The target is an Imm32 family immunity protein from Gimesia, or possibly one domain of it. Its site spans helical, strand and loop segments, and the binder is a 122-residue nanobody.

Target sequence: MRVAYDGDNDEPKVQISGELEEYRDLGETLKVLGNSCDVEGFGEGDEFYPEVLRGLRLELTTTNSDTLLTIAICKQWLCLSGSTQAFVKLGQSLLNFFDEDVTNNAHLHLDYFEGNELLAPTTCHLILECA

Starting nanobody: QVQLAESGGGLVQAGGSLRLSCAASGRTSSLYNMGWFRQAPGKERDFVAGIYLRLGLTYYADSVKGRFTITRDNYKNTLYLQMDSLKPEDTAVYYCKGSSTGRPRSDIGAVWGQGTLVTVSS

Predicted complex (target, then binder):
């Protein structure tokens, strides 16, 4: 998967670009995440997302809590941090969205809004693109 | 049971804007995701935009990305589609869809509204 952002450090717009099977593998990993792990990224930036990150860092902060998912850029990683339950919700959503009928360039947006049952407050805007 | 009612369609000039509404009633807590589809005359029904209601995850067709914005009002159980920079090819009947499965492209567990016509003139 390629992980890149627009270079805006105040309100980053981050895109992950990956294949269907990569998103399905990520979805299954998130549903059973027992330890923090890194998913190495690869590829080049483009006109809209010129700043390439090292990849996706999954940080499991608690296993027995309703802690919501935090999205941030940290030391050239896109960091997702949260509870087991938050990762399970995201993982199931990836499996539901990236099914056998998904088309190329399908996008799933992760943007915070007040009262969100998945995301903690963040200035990051995350887009998951199927390439 | 869930009922969906669309409104806000009409005639607008190219480059204009419209906001569609979809009011959900009944057992709306059974809905996992909602979205908009459209059908132009003589064509198949196409996906436009959708949202995972409680998670706030949103998704858009390429043809409307950057021009259309999906939002909702939790207090009114209403889904909105803000349509900006409208083009003649956006002319269609727009349908609201609700789903209990969370799979946007599946008709299993789906409910549909009756549709609202949007006409974009040049």
């Amino acid at each position: 998967m390629r992980v890149a952002y627009d270079g805006d450090n105040d309100e980053p717009k981050v895109q992950i670009s990956g294949e269907l099977e990569e998103y399905r593998d990520l979805g299954e990993t998130l549903k059973v995440l027992g330890n923090s792990c890194d998913v190495e990224g690869f590829g080049e930036g483009d006109e809209f997302y010129p700043e390439v990150l090292r990849g996706l860092r999954l940080e499991l902060t608690t296993t027995n809590s309703d802690t919501l998912l935090t999205i941030a850029i940290c030391k050239q990683w896109l960091c997702l941090s949260g509870s087991t339950q938050a990762f399970v919700k995201l993982g199931q959503s990836l499996l539901n969205f990236f099914d056998e009928d998904v088309t190329n360039n399908a996008h799933l947006h992760l943007d915070y809004f007040e009262g969100n049952e998945l995301l903690a407050p963040t200035t990051c805007h995350l887009i998951l693109e199927c390439a | 049971q869930v009922q969906l009612a669309e409104s806000g369609g009409g005639l607008v000039q190219a480059g204009g804007s419209l906001r569609l509404s979809c009011a959900a009633s009944g057992r709306t807590s059974s809905l996992y995701n909602m979205g908009w589809f459209r059908q132009a005359p003589g064509k198949e029904r196409d996906f436009v935009a959708g949202i995972y209601l409680r998670l706030g995850l949103t998704y858009y067709a390429d043809s409307v990305k950057g021009r259309f914005t999906i939002t909702r009002d939790n207090y009114k159980n209403t889904l909105y589609l803000q349509m900006d920079s409208l083009k003649p090819e956006d002319t269609a009947v727009y349908y609201c869809k609700g789903s209990s499965t969370g799979r946007p492209r599946s008709d299993i567990g789906a409910v549909w509204g009756q549709g609202t016509l949007v006409t974009v003139s040049s």

Numbering is sequential along each chain, not by an antibody scheme. The target site includes helical Ser93, Asn96 and Phe97, a strand from Ala106 to Leu110, and loops bearing Asp99, Val102, Phe113 and Glu117. All structures and outcomes here are computed, with no binding measurements behind them. Each variant edits the current lead, initially the starting nanobody.

Variant 1 changes arginine 103 to asparagine and arginine 105 to lysine in CDR3. Both arginines form salt bridges with target Asp99, and Arg105 also hydrogen-bonds to the target's Phe97 backbone. The predicted binding call is a large loss. No reliable complex emerges; weakened pairing with the acidic loop is a possible cause.

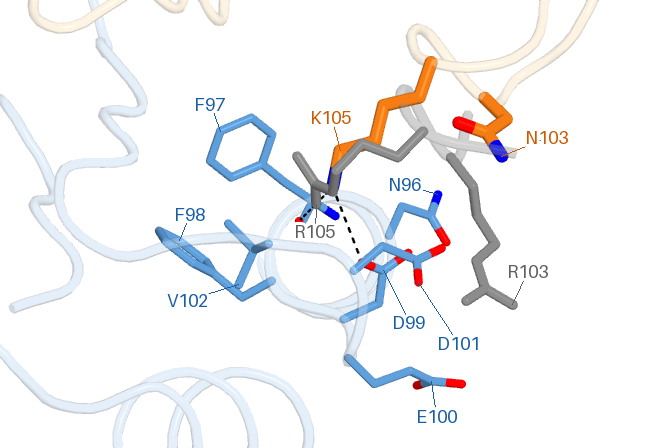
Arginine 103 to asparagine and arginine 105 to lysine near target Phe97, Asp99 and Glu100, with old side chains gray, new ones orange and target residues blue. The close-ups each come from a single predicted structure, whose polar contacts are dashed; only those that persist from model to model count as bonds in the text.

Variant 2 changes glycine 102, which grazes target Asn96, and arginine 105, which lies against target Asp101 and Val102, both to asparagine. Modelled with the target, it is seemingly a much weaker binder. Its placement is uncertain, and neither edit can be singled out.

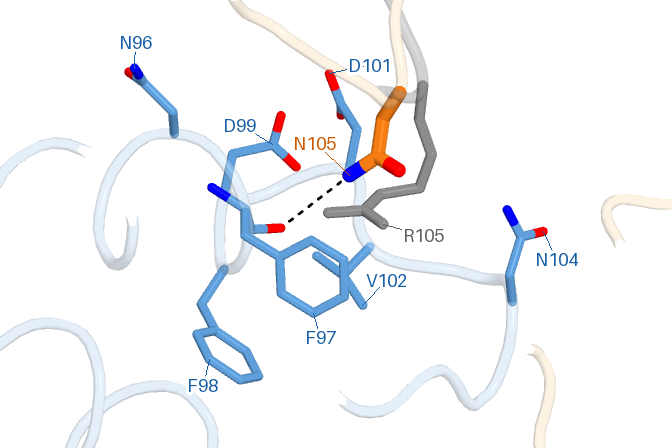
Arginine 105 to asparagine near target Phe97, Asp99 and Val102.

Variant 3 changes threonine 58 to tryptophan and glycine 102 to phenylalanine. Thr58, in CDR2, pairs backbone to backbone with target His109. Relative to the current lead, the edits make a far poorer predicted binder. The model settles on no arrangement, perhaps because one of the bulky rings does not fit.

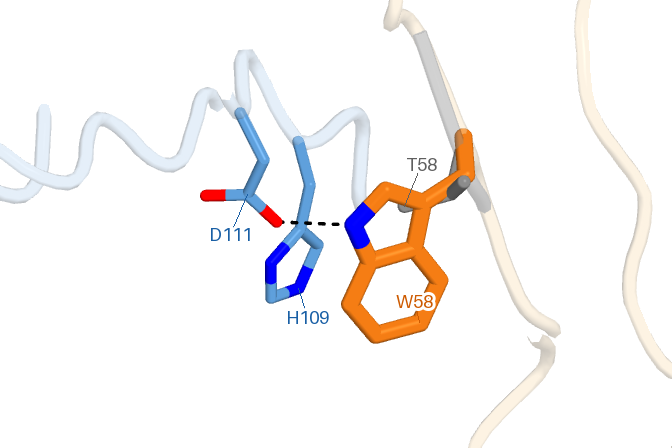
Threonine 58 to tryptophan near target His109 and Asp111.

Variant 4 changes proline 104, a CDR3 residue resting on target Phe97, to alanine. This edit is predicted to hinder binding severely. No dependable contacts can be read, but proline probably supplies both a nonpolar surface and a constraint on loop shape.

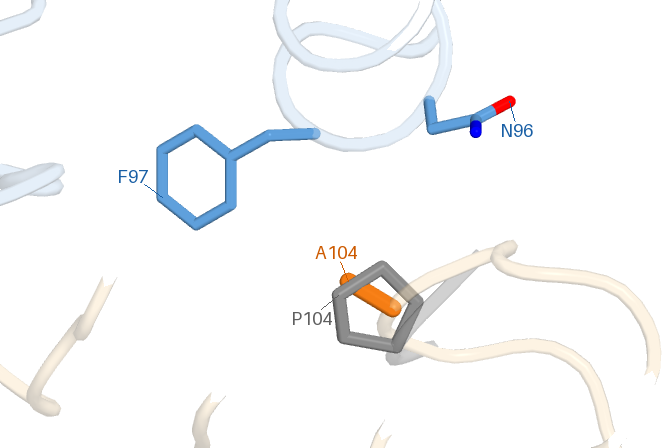
Proline 104 to alanine near target Asn96 and Phe97.

Variant 5 changes arginine 54 to asparagine and leucine 55 to serine in CDR2. Arg54 pairs with the backbone of target Glu117, while Leu55 touches target Leu118. The computed call is a loss. The complex is poorly defined, and removing the hydrophobic leucine contact may contribute.

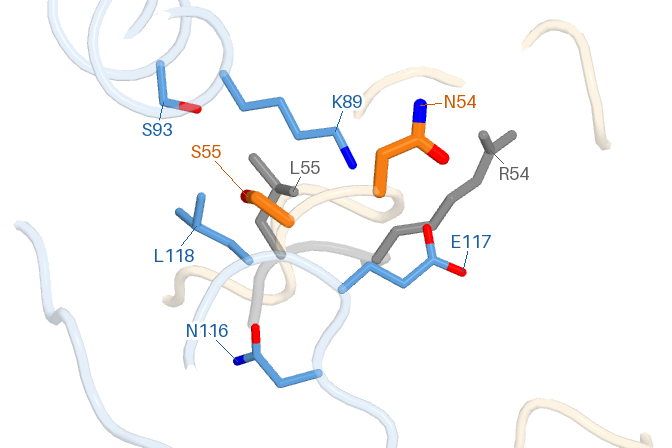
Arginine 54 to asparagine and leucine 55 to serine near target Asn116, Glu117 and Leu118.

Variant 6 changes only glycine 102, beside target Asn96, to isoleucine. The modelled variant appears to bind much more weakly. It finds no convincing position, suggesting that the loop needs glycine's small size or backbone freedom, consistent with variants 2 and 3.

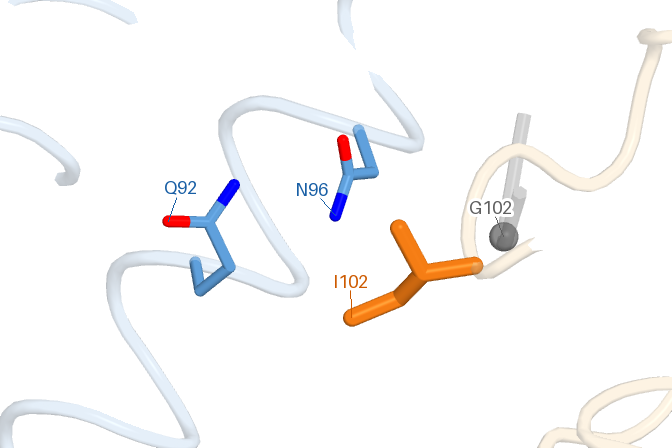
Glycine 102 to isoleucine near target Gln92 and Asn96.

Variant 7 changes leucine 57 to phenylalanine and proline 104 to glutamate. Leu57 nestles among target Leu108, Leu110 and Leu118, and Pro104 meets target Phe97. The result is a far poorer predicted binder than the current lead. Its contacts are unresolved, though variant 4 suggests that losing the proline could suffice.

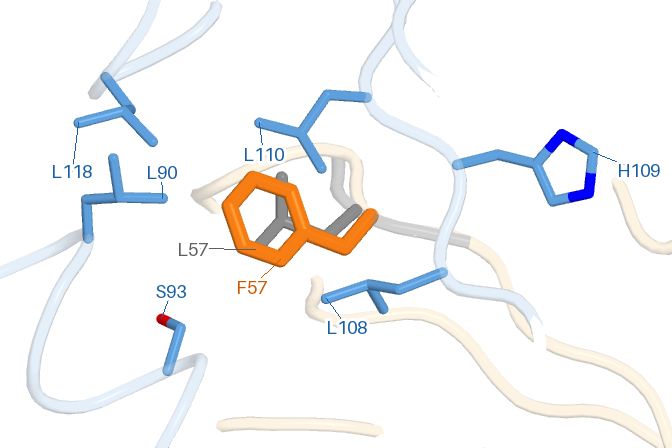
Leucine 57 to phenylalanine near target Leu108, Leu110 and Leu118.

Variant 8 changes leucine 53 to proline, arginine 105 to tyrosine and isoleucine 108 to arginine. Leu53 brushes target Phe113, Arg105 pairs with target Asp99, and Ile108 has no persistent contact. Together the edits are expected to hinder binding. Tyr105 still touches target Asp101 and Val102 but lacks arginine's salt bridge and hydrogen bond, and binder Tyr52 leaves target Leu108. These losses, or strain from proline in CDR2, could be responsible.

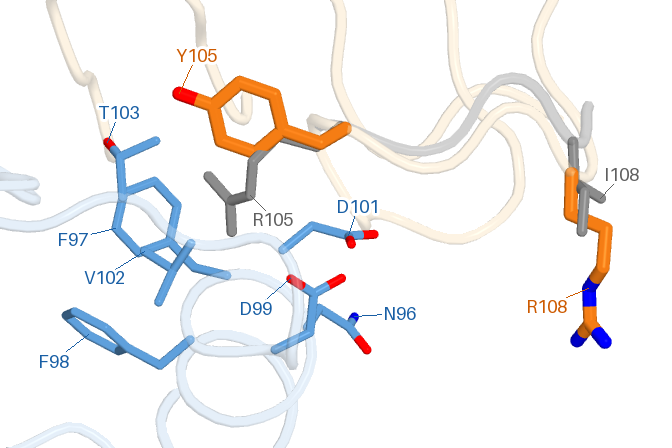
Arginine 105 to tyrosine and isoleucine 108 to arginine, with target Asp99, Asp101 and Val102.

Variant 9 changes arginine 103, which forms salt bridges with target Asp99 and Glu100, to lysine. The predicted call is essentially no change, and the edit is not kept. Lys103 retains only the contact with target Asn96, while binder Tyr60 replaces Lys65 in hydrogen-bonding to target His107. The salt bridges therefore seem dispensable, unless this shift compensates.

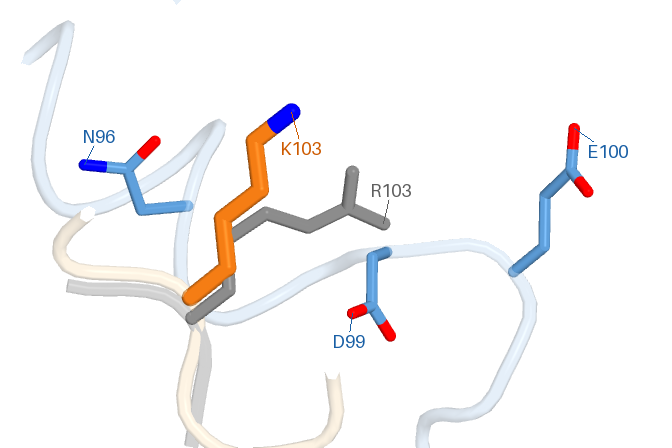
Arginine 103 to lysine near target Asn96, Asp99 and Glu100.

Variant 10 changes arginine 105, the partner of target Asp99 and the Phe97 backbone, to phenylalanine. Modelled in complex, it is seemingly a much stronger binder and becomes the current lead. Phe105 lies against target Phe97 and Val102, a nonpolar patch that apparently suits a ring better than a charge. In the binder's framework, Phe47 reaches target Ala106, and Tyr60 takes over from Lys65 in bonding to target His107. Binder Tyr52 and Leu57 lose contact with target Leu108.

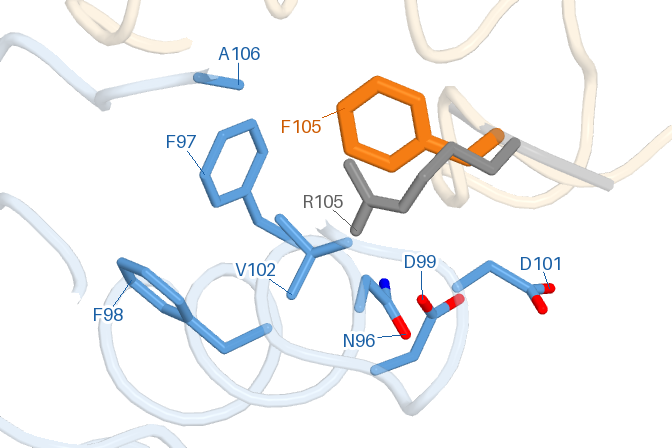
Arginine 105 to phenylalanine near target Phe97, Asp99 and Val102.

Variant 11 changes tyrosine 32 to glutamine, leucine 53 to valine and threonine 58 to tyrosine. Tyr32 and Leu53 only skim target Ser93 and Phe113, respectively, while Thr58 bonds to the backbone of target His109. The edits make a better predicted binder than the current lead, and all are carried forward. Tyr58 keeps the backbone bond and adds packing against target Asp111 and Phe113, whereas Gln32 and Val53 make little or no contact. Binder Tyr52 gains target Ser93 and Leu57 gains target Leu90, although Pro104 slips off target Phe97. The added aromatic packing is a plausible cause, but it is not isolated.

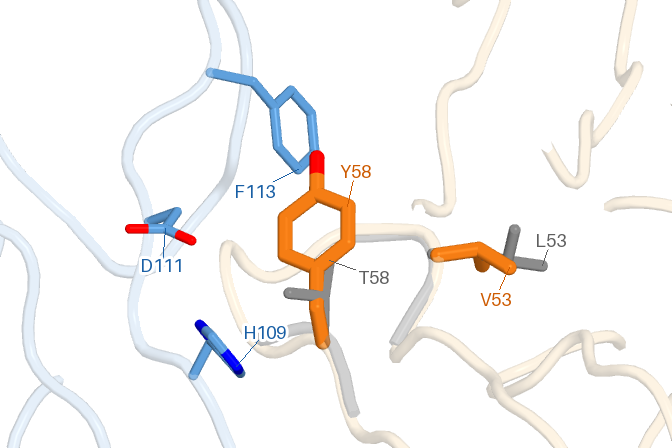
Threonine 58 to tyrosine and leucine 53 to valine near target His109, Asp111 and Phe113.

Variant 12 changes serine 29 to phenylalanine and arginine 54 to aspartate. Ser29, in CDR1, has no stable contact, while Arg54 meets target Glu117. The pair is predicted to help binding, and both edits join the current lead. Phe29 stays off the interface, and Asp54 keeps the backbone bond to target Glu117 despite their like charges. These local contacts do not explain the gain, which may be indirect: binder Tyr52 now bonds to the target's Phe97 backbone, and Pro104 touches target Asn96.

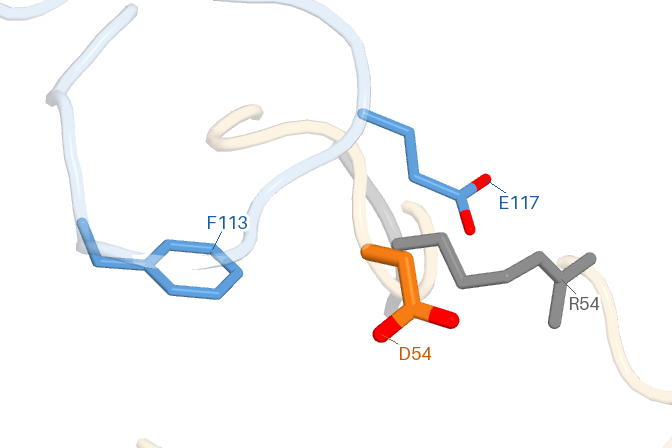
Arginine 54 to aspartate near target Phe113 and Glu117.

Variant 13 changes tyrosine 58 back to threonine and proline 104 to isoleucine. Tyr58 covers target Asp111 and Phe113, and Pro104 sits against target Asn96 and Phe97. The computed call is a large loss. No trustworthy complex results; since earlier leads accommodate Thr58, the missing proline is the likelier cause.

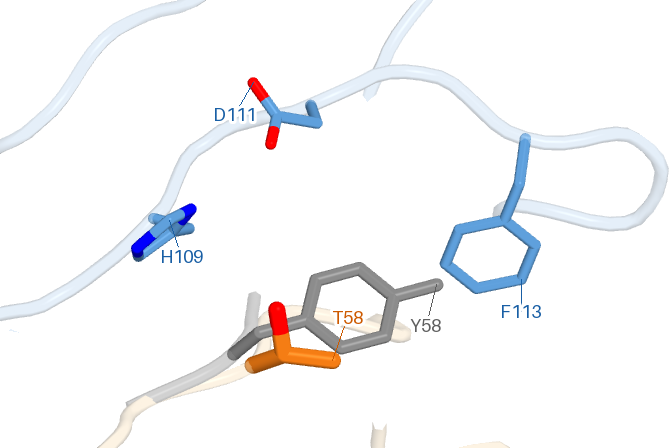
Tyrosine 58 to threonine near target His109, Asp111 and Phe113.

Variant 14 changes tyrosine 52 to methionine, threonine 101 to asparagine and phenylalanine 105 back to arginine. Tyr52 hydrogen-bonds to the target backbone at Ser93 and Phe97, Thr101 grazes target Asn96, and Phe105 covers the nonpolar patch. The modelled variant looks a much weaker binder. Met52 keeps the packing without the hydrogen bonds, Asn101 makes no lasting contact, and Arg105 regains its salt bridge to target Asp99. Undoing variant 10 probably accounts for part of the drop.

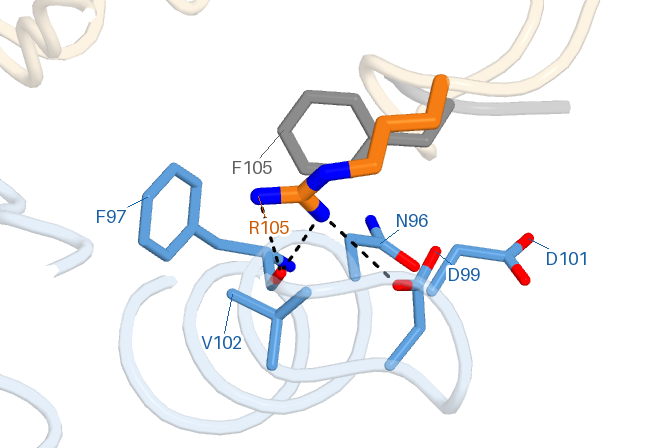
Phenylalanine 105 to arginine near target Phe97, Asp99 and Val102.

Variant 15 changes tyrosine 58 to methionine and phenylalanine 105 to asparagine, replacing rings that meet target Phe113 and Phe97, respectively. Relative to the current lead, this makes a far poorer predicted binder. It cannot be placed reliably, plausibly because aromatic packing is removed in both CDR2 and CDR3.

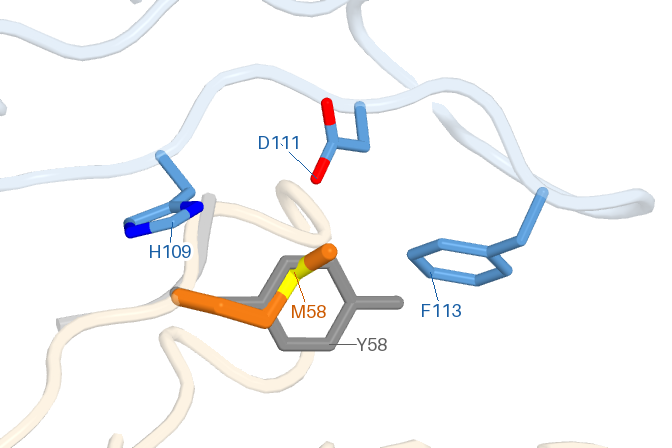
Tyrosine 58 to methionine near target His109, Asp111 and Phe113.

Variant 16 changes tyrosine 52, which contacts target Ser93 and Phe97, to asparagine, and phenylalanine 105, on target Phe97 and Val102, to tyrosine. The edits are predicted to hinder binding greatly. Tyr105 preserves the ring's contacts, but Asn52 disengages, and binder Leu57 and Tyr58 lose target Leu90 and Phe113, respectively. This points toward position 52, although a cost from the new hydroxyl at 105 cannot be excluded.

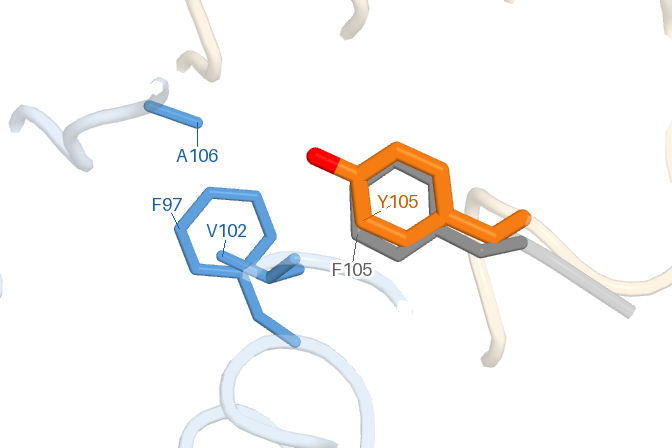
Phenylalanine 105 to tyrosine near target Phe97, Val102 and Ala106.

The best design overall is variant 12, which differs from the start by Phe29, Gln32, Val53, Asp54, Tyr58 and Phe105. Its interface is confidently modelled, and its predicted binding is far better than that of the starting nanobody.

Final sequence: QVQLAESGGGLVQAGGSLRLSCAASGRTFSLQNMGWFRQAPGKERDFVAGIYVDLGLYYYADSVKGRFTITRDNYKNTLYLQMDSLKPEDTAVYYCKGSSTGRPFSDIGAVWGQGTLVTVSS

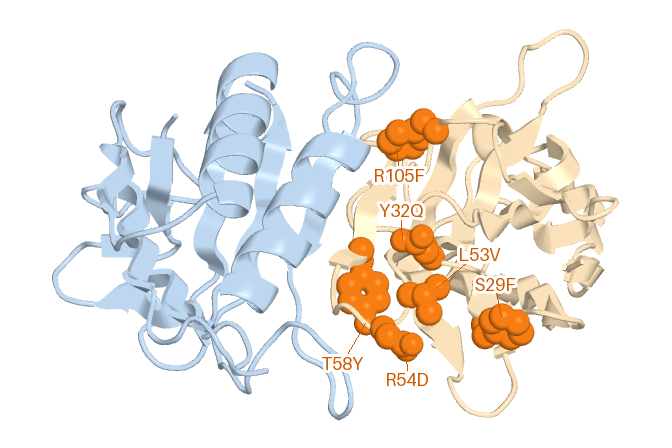
The whole final complex, with the target pale blue, the binder pale orange and side chains that differ from the start as orange spheres.

Against this target, the predictions favor a binder that surrounds target Phe97 and pairs with the neighbouring strand. The clearest preferences, each from a single edit, lie in CDR3: phenylalanine at 105 for the nonpolar patch, with glycine at 102 and proline at 104, probably for loop shape. Combined edits suggest, less firmly, tyrosine at 52 to hydrogen-bond with the helix, tyrosine at 58 to reach target Phe113, and leucines at 55 and 57 against the target's leucines. Binder residues 56, 58, 60 and 62 supply backbone hydrogen bonds along the target from Asp111 to Asn105.

Charge matching appears less important, since binder position 103 accepts lysine without its salt bridges and position 54 tolerates aspartate beside a glutamate. The predictions argue against adding a side chain at 102, replacing the proline at 104, putting a charged or small polar residue at 105, or giving up the tyrosine at 52.